A methionine lies exposed on a helix of the target, a greasy side chain in a neighborhood rich in glutamates. Beside the helix runs a strand that offers both side chains and backbone to a partner. The target is a heavy-metal cation transporting ATPase from Bacillaceae, possibly just one domain of it, and the binder is a nanobody.

Target sequence: MKEMTIFIKEATSEQPVQTLETILMKMDGIERALVDIEDGEVKITYNENQLSQEQIFLRIKQSGMHPSDGGQ

Starting nanobody: QVQLQESGGGLVQAGGSLRLSCAASGSHFRIYVMGWYRQAPGKQRELVAAIYRFGPKKYANSVKGRFTISRDNAANTVYLQMNSLKPEDTAVYYCNVFMRAFGPGYDDYWGQGTQVTVSS

Co-folded model of the target and the binder:
């Protein structure tokens, strides 16, 4: 298991956060995620043998959101 | 600090049901995910179910259709309804809260565990 922290600027209101939680929950290899609606920071616990950081970024981008590394 | 108190474990025959409860008390952080993990003898702890802040739920494949996680936000309590129990569900079940502290850290809080034993 590895952890990654990303920032998603859209993840600052209830509906985008619920969408993001749903997206991450559906991905095989993600154990859990915490989304902070106050600043859009997301901490993800994932199985690096099943899922890469690039695949996580790609899936979030496919939903129309804009993930970035390391918060602000 | 967050303190977690689990209840509802016990001995049950295969095909039976149990309902686990976990009450959270103490200081609340702004953001959390609540869930249940389990650990059988000689195995690593595994996720059973989680409920996210705005309602989405996640289940381990081995429990889908049999277990239901729910939350009472007013009581700061998470529940695990376990139906159609099998001997392979035998484990210590742990409540977990995963949250962001006010500051640069993230915290895991764990209950003491409650034993679930399913006899054949």
């Amino acid at each position: 298991m590895k952890e990654m922290t990303i920032f998603i600027k859209e993840a600052t209101s209830e509906q985008p956060v619920q969408t993001l939680e749903t997206i991450l929950m559906k991905m095989d290899g993600i154990e859990r995620a915490l989304v902070d609606i106050e600043d859009g920071e997301v901490k993800i616990t994932y199985n690096e043998n099943q899922l890469s950081q690039e695949q996580i970024f790609l899936r979030i981008k496919q939903s129309g959101m804009h993930p970035s590394d390391g918060g602000q | 600090q967050v303190q977690l108190q689990e209840s509802g474990g016990g001995l049950v025959q295969a095909g039976g049901s149990l309902r686990l409860s976990c009450a959270a008390s103490g200081s609340h952080f702004r953001i959390y995910v609540m869930g249940w993990y389990r650990q059988a003898p000689g195995k690593q702890r595994e996720l059973v179910a989680a409920i996210y802040r705005f309602g989405p739920k996640k289940y381990a494949n081995s429990v889908k259709g049999r277990f239901t996680i729910s939350r009472d936000n007013a009581a700061n309590t998470v529940y695990l309804q376990m139906n159609s129990l099998k001997p392979e569900d035998t484990a210590v079940y742990y409540c977990n809260v995963f949250m962001r502290a006010f500051g640069p850290g993230y915290d895991d809080y764990w209950g003491q565990g409650t034993q679930v034993t399913v006899s054949s």

All structures and outcomes here come from computation, and none has been measured. Residues are numbered sequentially along each chain, without an antibody numbering scheme. Every replacement is in the binder, and each mutant is compared with the parent sequence, the best design up to that point.

At the start, the binder's CDR2 loop covers the target helix around Glu21 and Met25, while CDR3 lies by the target's Arg32 and Leu34.

## Two hydroxyls and a methyl

What does Ile31→Val/Tyr52→Phe/Tyr106→Phe do? Ile31 grazes the target's Leu34. Tyr52 rests on target Glu21, Met25 and Ala33 and hydrogen-bonds to the Ala33 backbone, while Tyr106 meets target Leu34 and Lys43 and hydrogen-bonds to Glu41.

Computed binding is about unchanged, and the parent stays. Both hydrogen bonds vanish and Val31 makes no lasting contact, but the rings keep most of their neighbors. The rings may matter more than their hydroxyls.

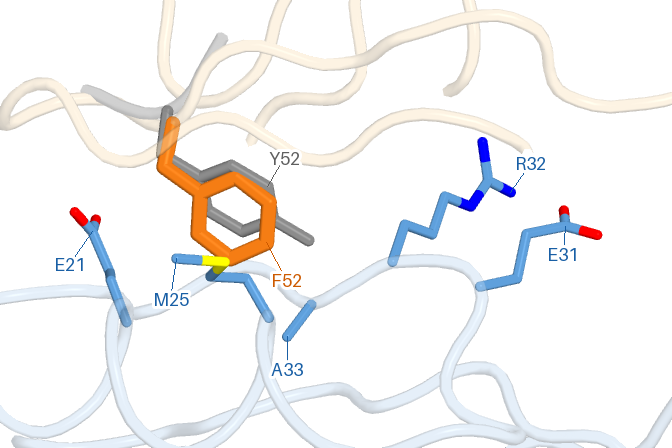
Tyr52→Phe near target Glu21, Met25 and Ala33, with the old side chain gray, the new one orange and target residues blue. In every panel, a dashed line is a polar contact in that particular model; the text follows the consensus of the predictions, so the two can differ.

## Isoleucine at 54

How does Phe54→Ile fare? The CDR2 phenylalanine lies against the target's Glu14, Val17, Gln18 and Ile37, and its backbone hydrogen-bonds to Glu21.

The modelled interaction gets weaker, and the mutant has no reliable placement. A short, branched side chain may fail to span this patch.

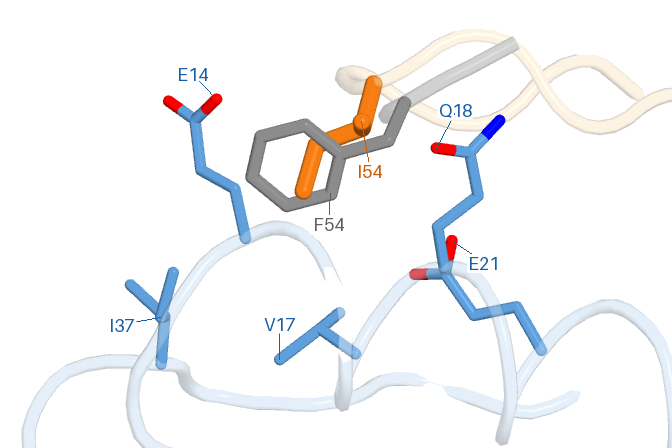
Phe54→Ile with target Glu14, Val17, Gln18, Glu21 and Ile37.

## Arginine at 52

What about Tyr52→Arg, where the ring bridges the target's helix and strand?

This is predicted to destabilize the complex, and the binding geometry becomes uncertain. Although target Glu21 offers an opposite charge, the spot beside Met25 and Ala33 probably suits an aromatic ring better.

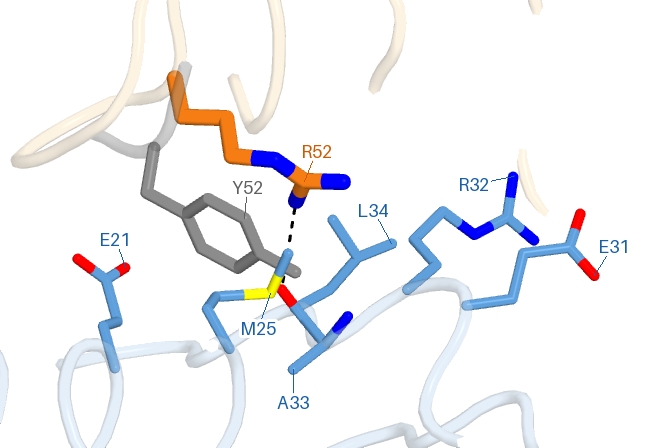
Tyr52→Arg beside target Glu21, Met25 and Ala33.

## Three aromatic positions

What follows from Tyr52→Asp/Phe54→Leu/Phe98→Leu? The first two rings cover the target helix, and Phe98 in CDR3 touches target Arg32, Leu34 and Lys43.

Computed binding goes down, with no dependable pose. Asp52 could repel the target's Glu21, but the three replacements cannot be judged separately.

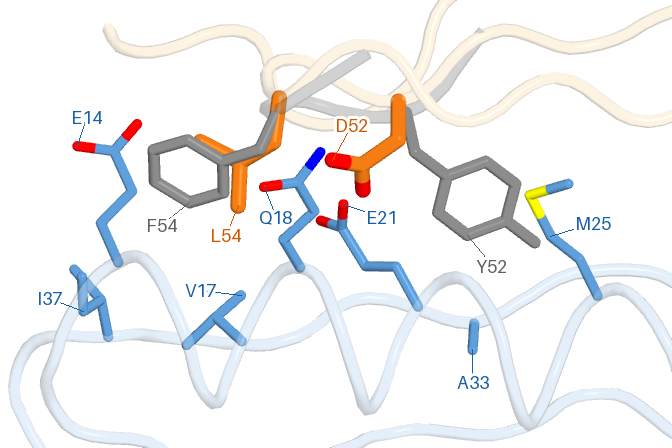
Phe54→Leu and Tyr52→Asp overlaid on the parent's pose, near target Val17, Gln18, Glu21 and Met25.

## Bulk in CDR3

Does Asn96→Tyr/Phe98→Trp/Tyr106→Ile make a difference? Asn96 hydrogen-bonds to the target's Arg32, and the two rings flank its Leu34 and Lys43.

The modelled interaction holds about level, so the parent is retained. Tyr96 keeps a hydrogen bond to Arg32, Trp98 reaches target Leu34, Val35 and Asp36, and Ile106 meets Asp36. The binder's Arg100 loses its salt bridges to target Asp39 and Glu41, so gains and losses may cancel.

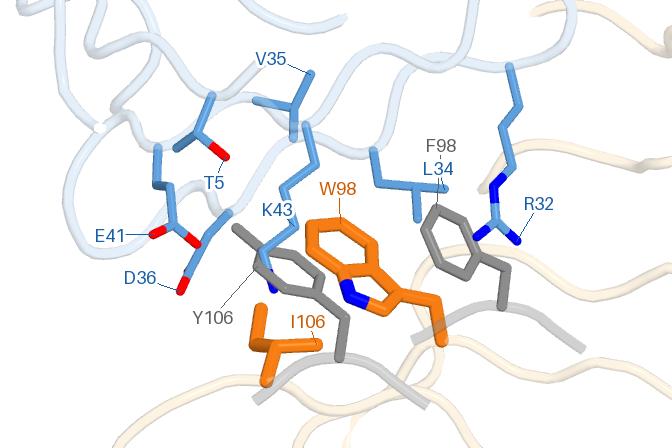
Phe98→Trp and Tyr106→Ile near target Arg32, Leu34, Val35, Asp36 and Lys43.

## Glycine at 98

What happens with Phe98→Gly, which removes the ring from target Arg32, Leu34 and Lys43?

Computed binding hardly moves, and the parent stands. Gly98 only brushes Arg32, while the binder's Pro56 picks up target Thr22 and its Arg100 lets go of Asp39 and loosens against Glu41. This ring apparently contributes little overall.

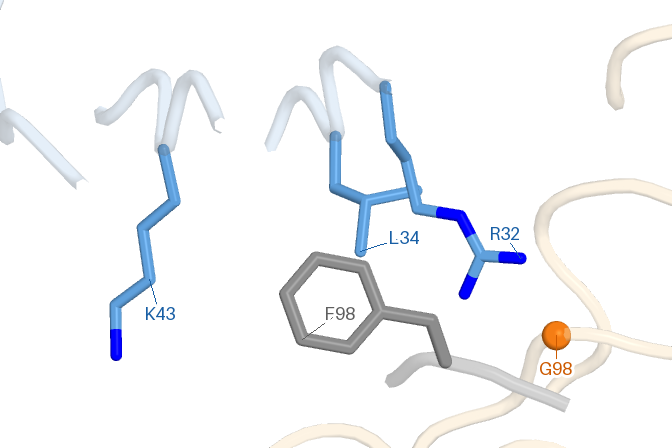
Phe98→Gly with target Arg32, Leu34 and Lys43.

## Moving charges

How does the complex respond to Tyr52→Asp/Pro56→Lys/Asp108→Thr? Tyr52 and Pro56 share the target's Glu21 and Met25, Pro56 also touches Gln18, and Asp108 forms a salt bridge with target Arg32.

The modelled interaction weakens, and no trustworthy pose emerges. Losing the ring, the proline or the salt bridge could each be responsible.

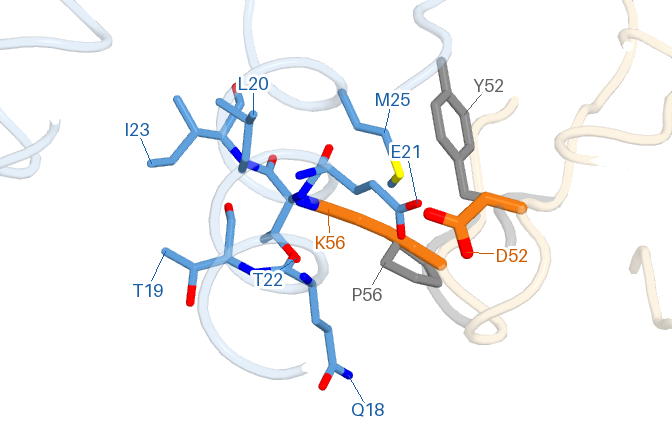
Tyr52→Asp and Pro56→Lys overlaid on the parent's pose, near target Gln18, Glu21, Thr22 and Met25.

## One replacement in each loop

What comes of Val33→Tyr/Lys58→Asn/Phe98→Tyr? Val33 in CDR1 skims target Ala33 and Leu34. Lys58 lies on target Met25 and hydrogen-bonds to the backbone of Met25 and Ile30, and Phe98 sits by Arg32, Leu34 and Lys43.

Computed binding goes up, and this mutant becomes the parent sequence. Tyr33 settles against the target's Arg32 and Leu34, Asn58 stays on Met25, and Tyr98 keeps Leu34. Fuller coverage of the strand by Tyr33 is a plausible reason, though no mutant isolates it.

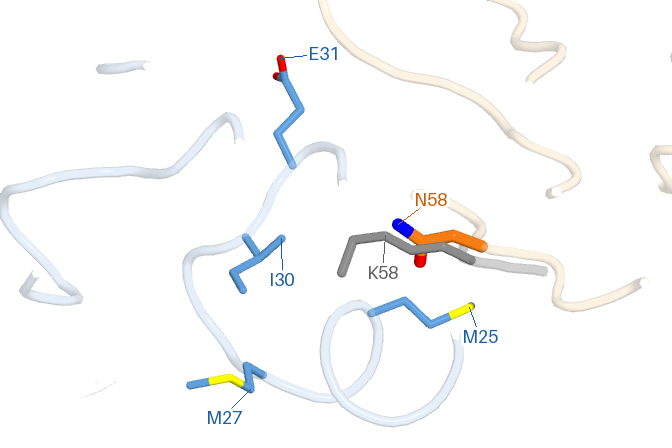
Lys58→Asn beside target Met25, Ile30 and Glu31.

## Arginine at 54

How does Phe54→Arg do? The ring still contacts target Glu14, Val17, Gln18 and Ile37, and its backbone now hydrogen-bonds to Gln18.

The replacement is predicted to destabilize the complex and leaves the pose unresolved. Nearby glutamates on the target are evidently not enough to favor arginine in this version of the loop.

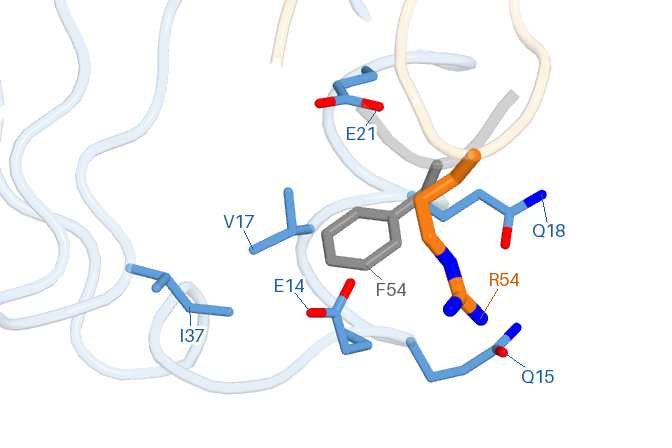
Phe54→Arg among target Glu14, Val17, Gln18 and Glu21.

## Polar side chains

What is the effect of Tyr52→Thr/Pro56→Ser/Tyr98→Glu? Tyr52 and Pro56 both cover the target's Met25, and Tyr98 covers its Leu34.

Computed binding falls sharply, with no credible placement. Making all three more polar probably leaves these hydrophobic target residues poorly covered.

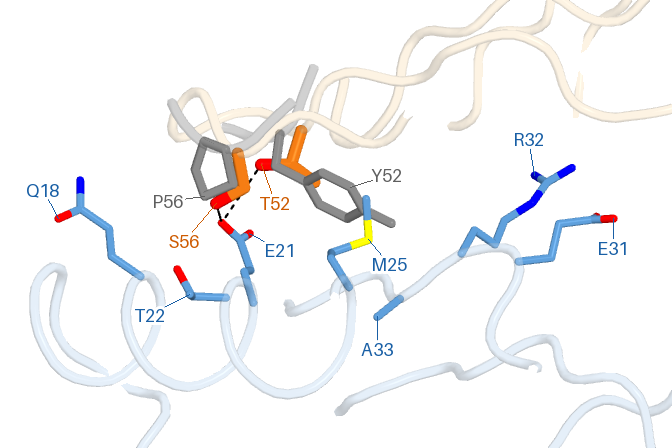
Tyr52→Thr and Pro56→Ser near target Glu21, Met25 and Ala33.

## Position 54 and two proline swaps

What does Phe54→Arg/Pro56→Ala/Ala101→Pro bring? Phe54 spans target Glu14 to Gln18, Pro56 touches Met25, and Ala101 in CDR3 has no persistent partner.

The modelled interaction gets stronger, and all three replacements are carried forward. Arg54 forms salt bridges with target Glu14 and Glu21 while keeping contact with Val17 and Gln18. Ala56 meets Glu21, and Pro101 stays off the target. The binder's Tyr32 also engages, hydrogen-bonding to target Glu21 and the Val35 backbone.

Arginine alone was unfavorable in the same parent, so its companions make the difference. Perhaps removing Pro56 lets CDR2 aim the arginine at the glutamates, although Pro101 could also contribute.

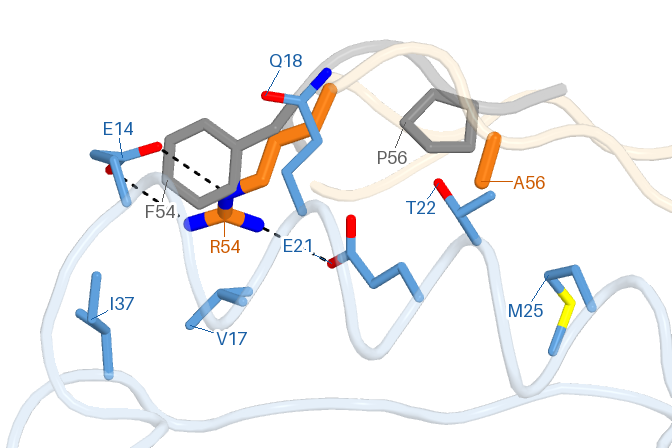
Phe54→Arg and Pro56→Ala with target Glu14, Val17, Gln18, Glu21 and Met25.

## Positions 57, 98 and 108

Where does Lys57→Arg/Tyr98→Pro/Asp108→Gly lead? Lys57 grazes the target's Met25, Tyr98 rests on Leu34, and Asp108 pairs with Arg32.

This set is predicted to destabilize the complex severely, and its pose is unreliable. The salt bridging group is gone, and proline and glycine may reshape CDR3, but their shares are unknown.

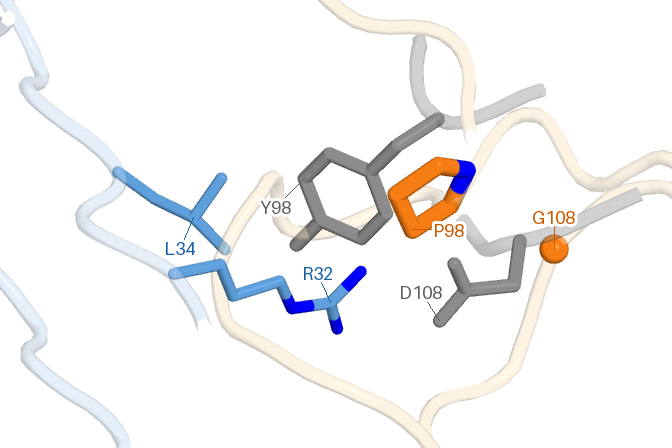
Tyr98→Pro and Asp108→Gly overlaid on the parent's pose, with target Arg32 and Leu34.

## Arginine at 96

What does Asn96→Arg change? The asparagine now makes only glancing contact with the target's Arg32.

Computed binding drops steeply, and the binder cannot be placed with confidence. Since the bulky but neutral tyrosine was tolerated in an earlier combination, repulsion from Arg32 seems likelier than size alone.

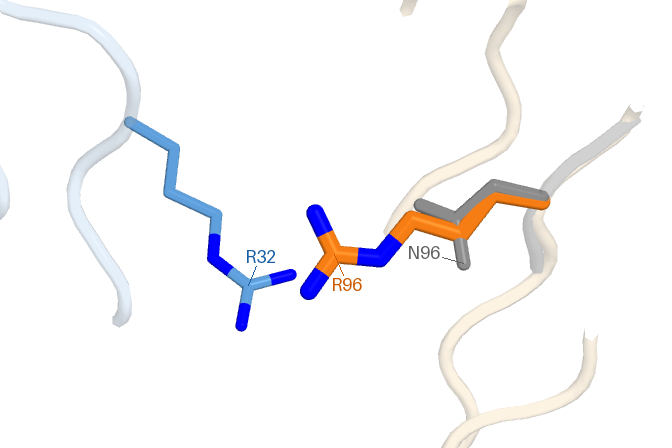
Asn96→Arg overlaid on the parent's pose, next to target Arg32.

## Serine at 104

Does Pro104→Ser matter? This CDR3 proline has no lasting contact with the target.

The modelled interaction gets much stronger, making this mutant the new parent. Ser104 has no steady partner either, and the only added contact is the binder's Tyr32 leaning on target Glu21. That hardly explains so large a gain, which may come from a change in loop shape.

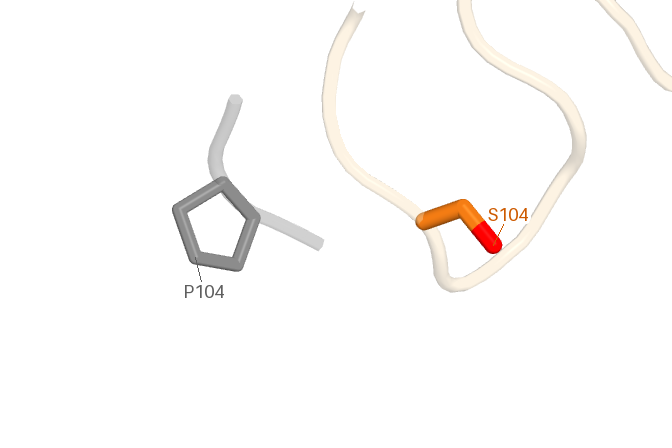
Pro104→Ser with the previous binder overlaid on the new pose and no target residue close enough to draw.

## Arginine at 102

And Phe102→Arg, at another CDR3 position without a steady target partner?

Computed binding goes down by a large margin. Arg102 forms no lasting contact, so the interface offers no explanation. The phenylalanine might support the loop's own structure.

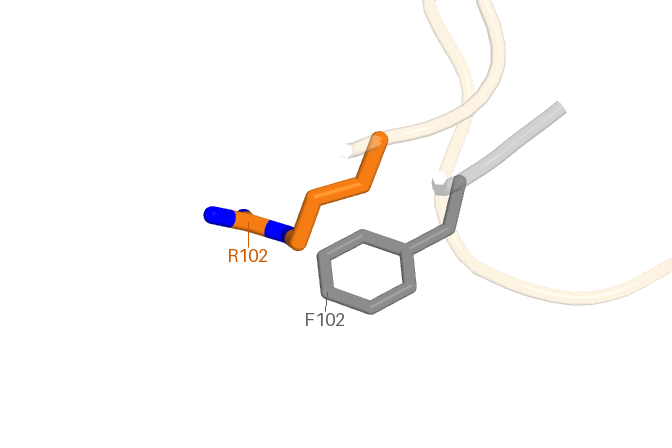
Phe102→Arg, with no target residue close enough to draw.

## Isoleucine at 32

What results from Tyr32→Ile? This CDR1 tyrosine touches target Glu21, Leu34 and Val35, hydrogen-bonding to Glu21 and the Val35 backbone.

The modelled interaction gets weaker. Ile32 merely grazes Val35, and other links go too, including the salt bridge from the binder's Lys64 to target Asp28. A new one from the binder's Arg100 to target Glu38 does not compensate. Isoleucine probably lacks the reach and polar tip needed to join helix and strand.

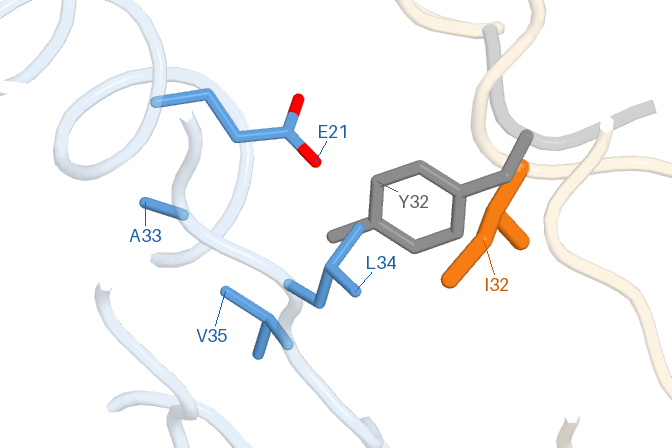
Tyr32→Ile with target Glu21, Ala33, Leu34 and Val35.

## Positions 28, 57 and 108

How does His28→Val/Lys57→Thr/Asp108→Glu turn out? His28 has no steady partner, Lys57 skims the target's Met25, and Asp108 forms its salt bridge with Arg32.

The combination is predicted to destabilize the complex greatly. Val28 and Thr57 behave much like their predecessors, but Glu108 loses Arg32 despite keeping its charge, and the binder's Tyr33 stops hydrogen-bonding to that arginine. Side-chain length may matter at 108, though this replacement is not tested alone.

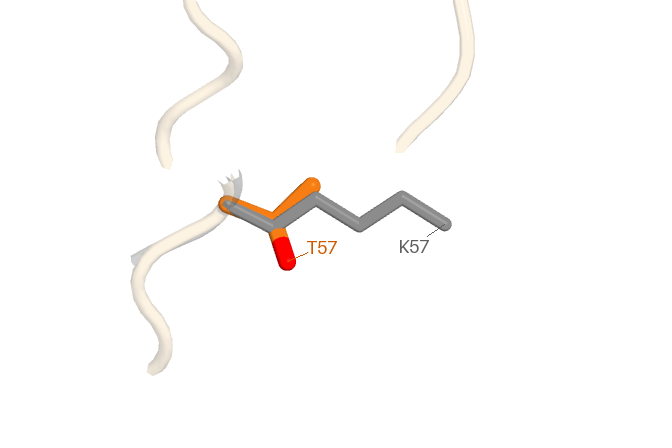
Lys57→Thr, with no target residue close enough to draw.

## Positions 57, 58 and 98

What about Lys57→Phe/Asn58→Val/Tyr98→Glu? Lys57 and Asn58 border the target's Met25, Asn58 now hydrogen-bonds to the backbone of target Ile30 and Glu31, and Tyr98 covers Leu34.

Computed binding declines heavily, without a dependable pose. Valine's side chain cannot hydrogen-bond and glutamate is a poor partner for leucine, so either could contribute, as could Phe57.

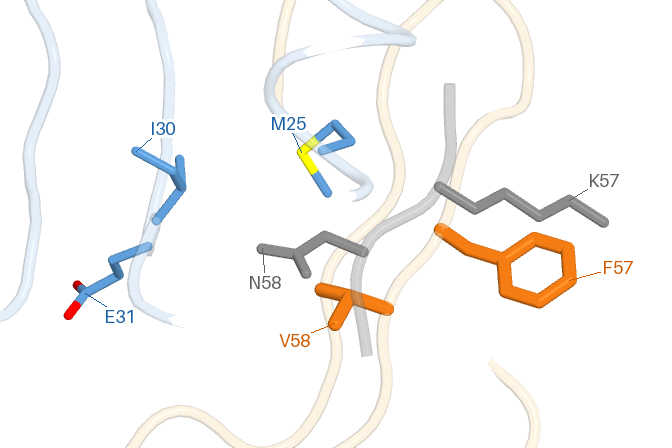
Asn58→Val and Lys57→Phe near target Met25, Ile30 and Glu31.

## What the target wants

The best design is the Pro104→Ser mutant, which carries Val33→Tyr/Phe54→Arg/Pro56→Ala/Lys58→Asn/Phe98→Tyr/Ala101→Pro/Pro104→Ser. Its predicted binding is far stronger than the starting nanobody's, and its interface is modelled with confidence.

Final sequence: QVQLQESGGGLVQAGGSLRLSCAASGSHFRIYYMGWYRQAPGKQRELVAAIYRRGAKNYANSVKGRFTISRDNAANTVYLQMNSLKPEDTAVYYCNVYMRPFGSGYDDYWGQGTQVTVSS

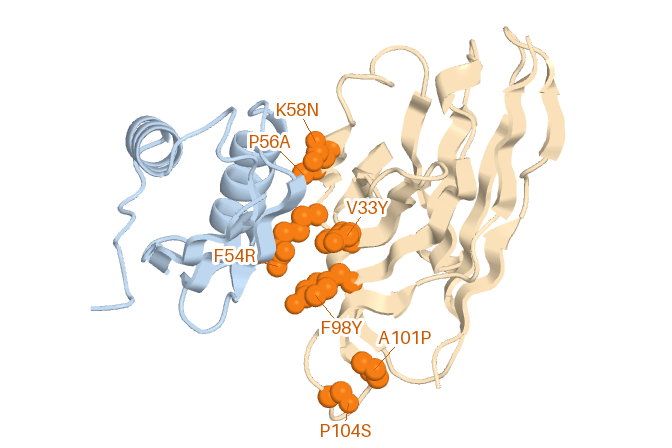
The whole final complex, with the target pale blue, the binder pale orange and side chains that differ from the start as orange spheres.

The predictions favor aromatic rings across the target's helix and strand: binder Tyr52 on Glu21 and Met25, Tyr32 between Glu21 and Val35, and Tyr33 over Arg32 and Leu34. Position 98 looks more forgiving, though both mutants with glutamate there, and the one with proline, fare badly.

Around those rings, they favor well-placed polar groups. Binder Arg53 and Arg54 meet the acidic helix, with Arg54 favored only alongside Ala56 and Pro101. Asn58 reaches the target's backbone, and Asp108 pairs with target Arg32. From the framework, Tyr37 and Leu47 contact target Glu31, and Lys64 pairs with Asp28.

Away from the contacts, the predictions favor serine at 104 and keeping phenylalanine at 102. They argue against a nonaromatic residue at 52, isoleucine at 32 or 54, arginine at 96 or 102, and combinations that give up Asp108.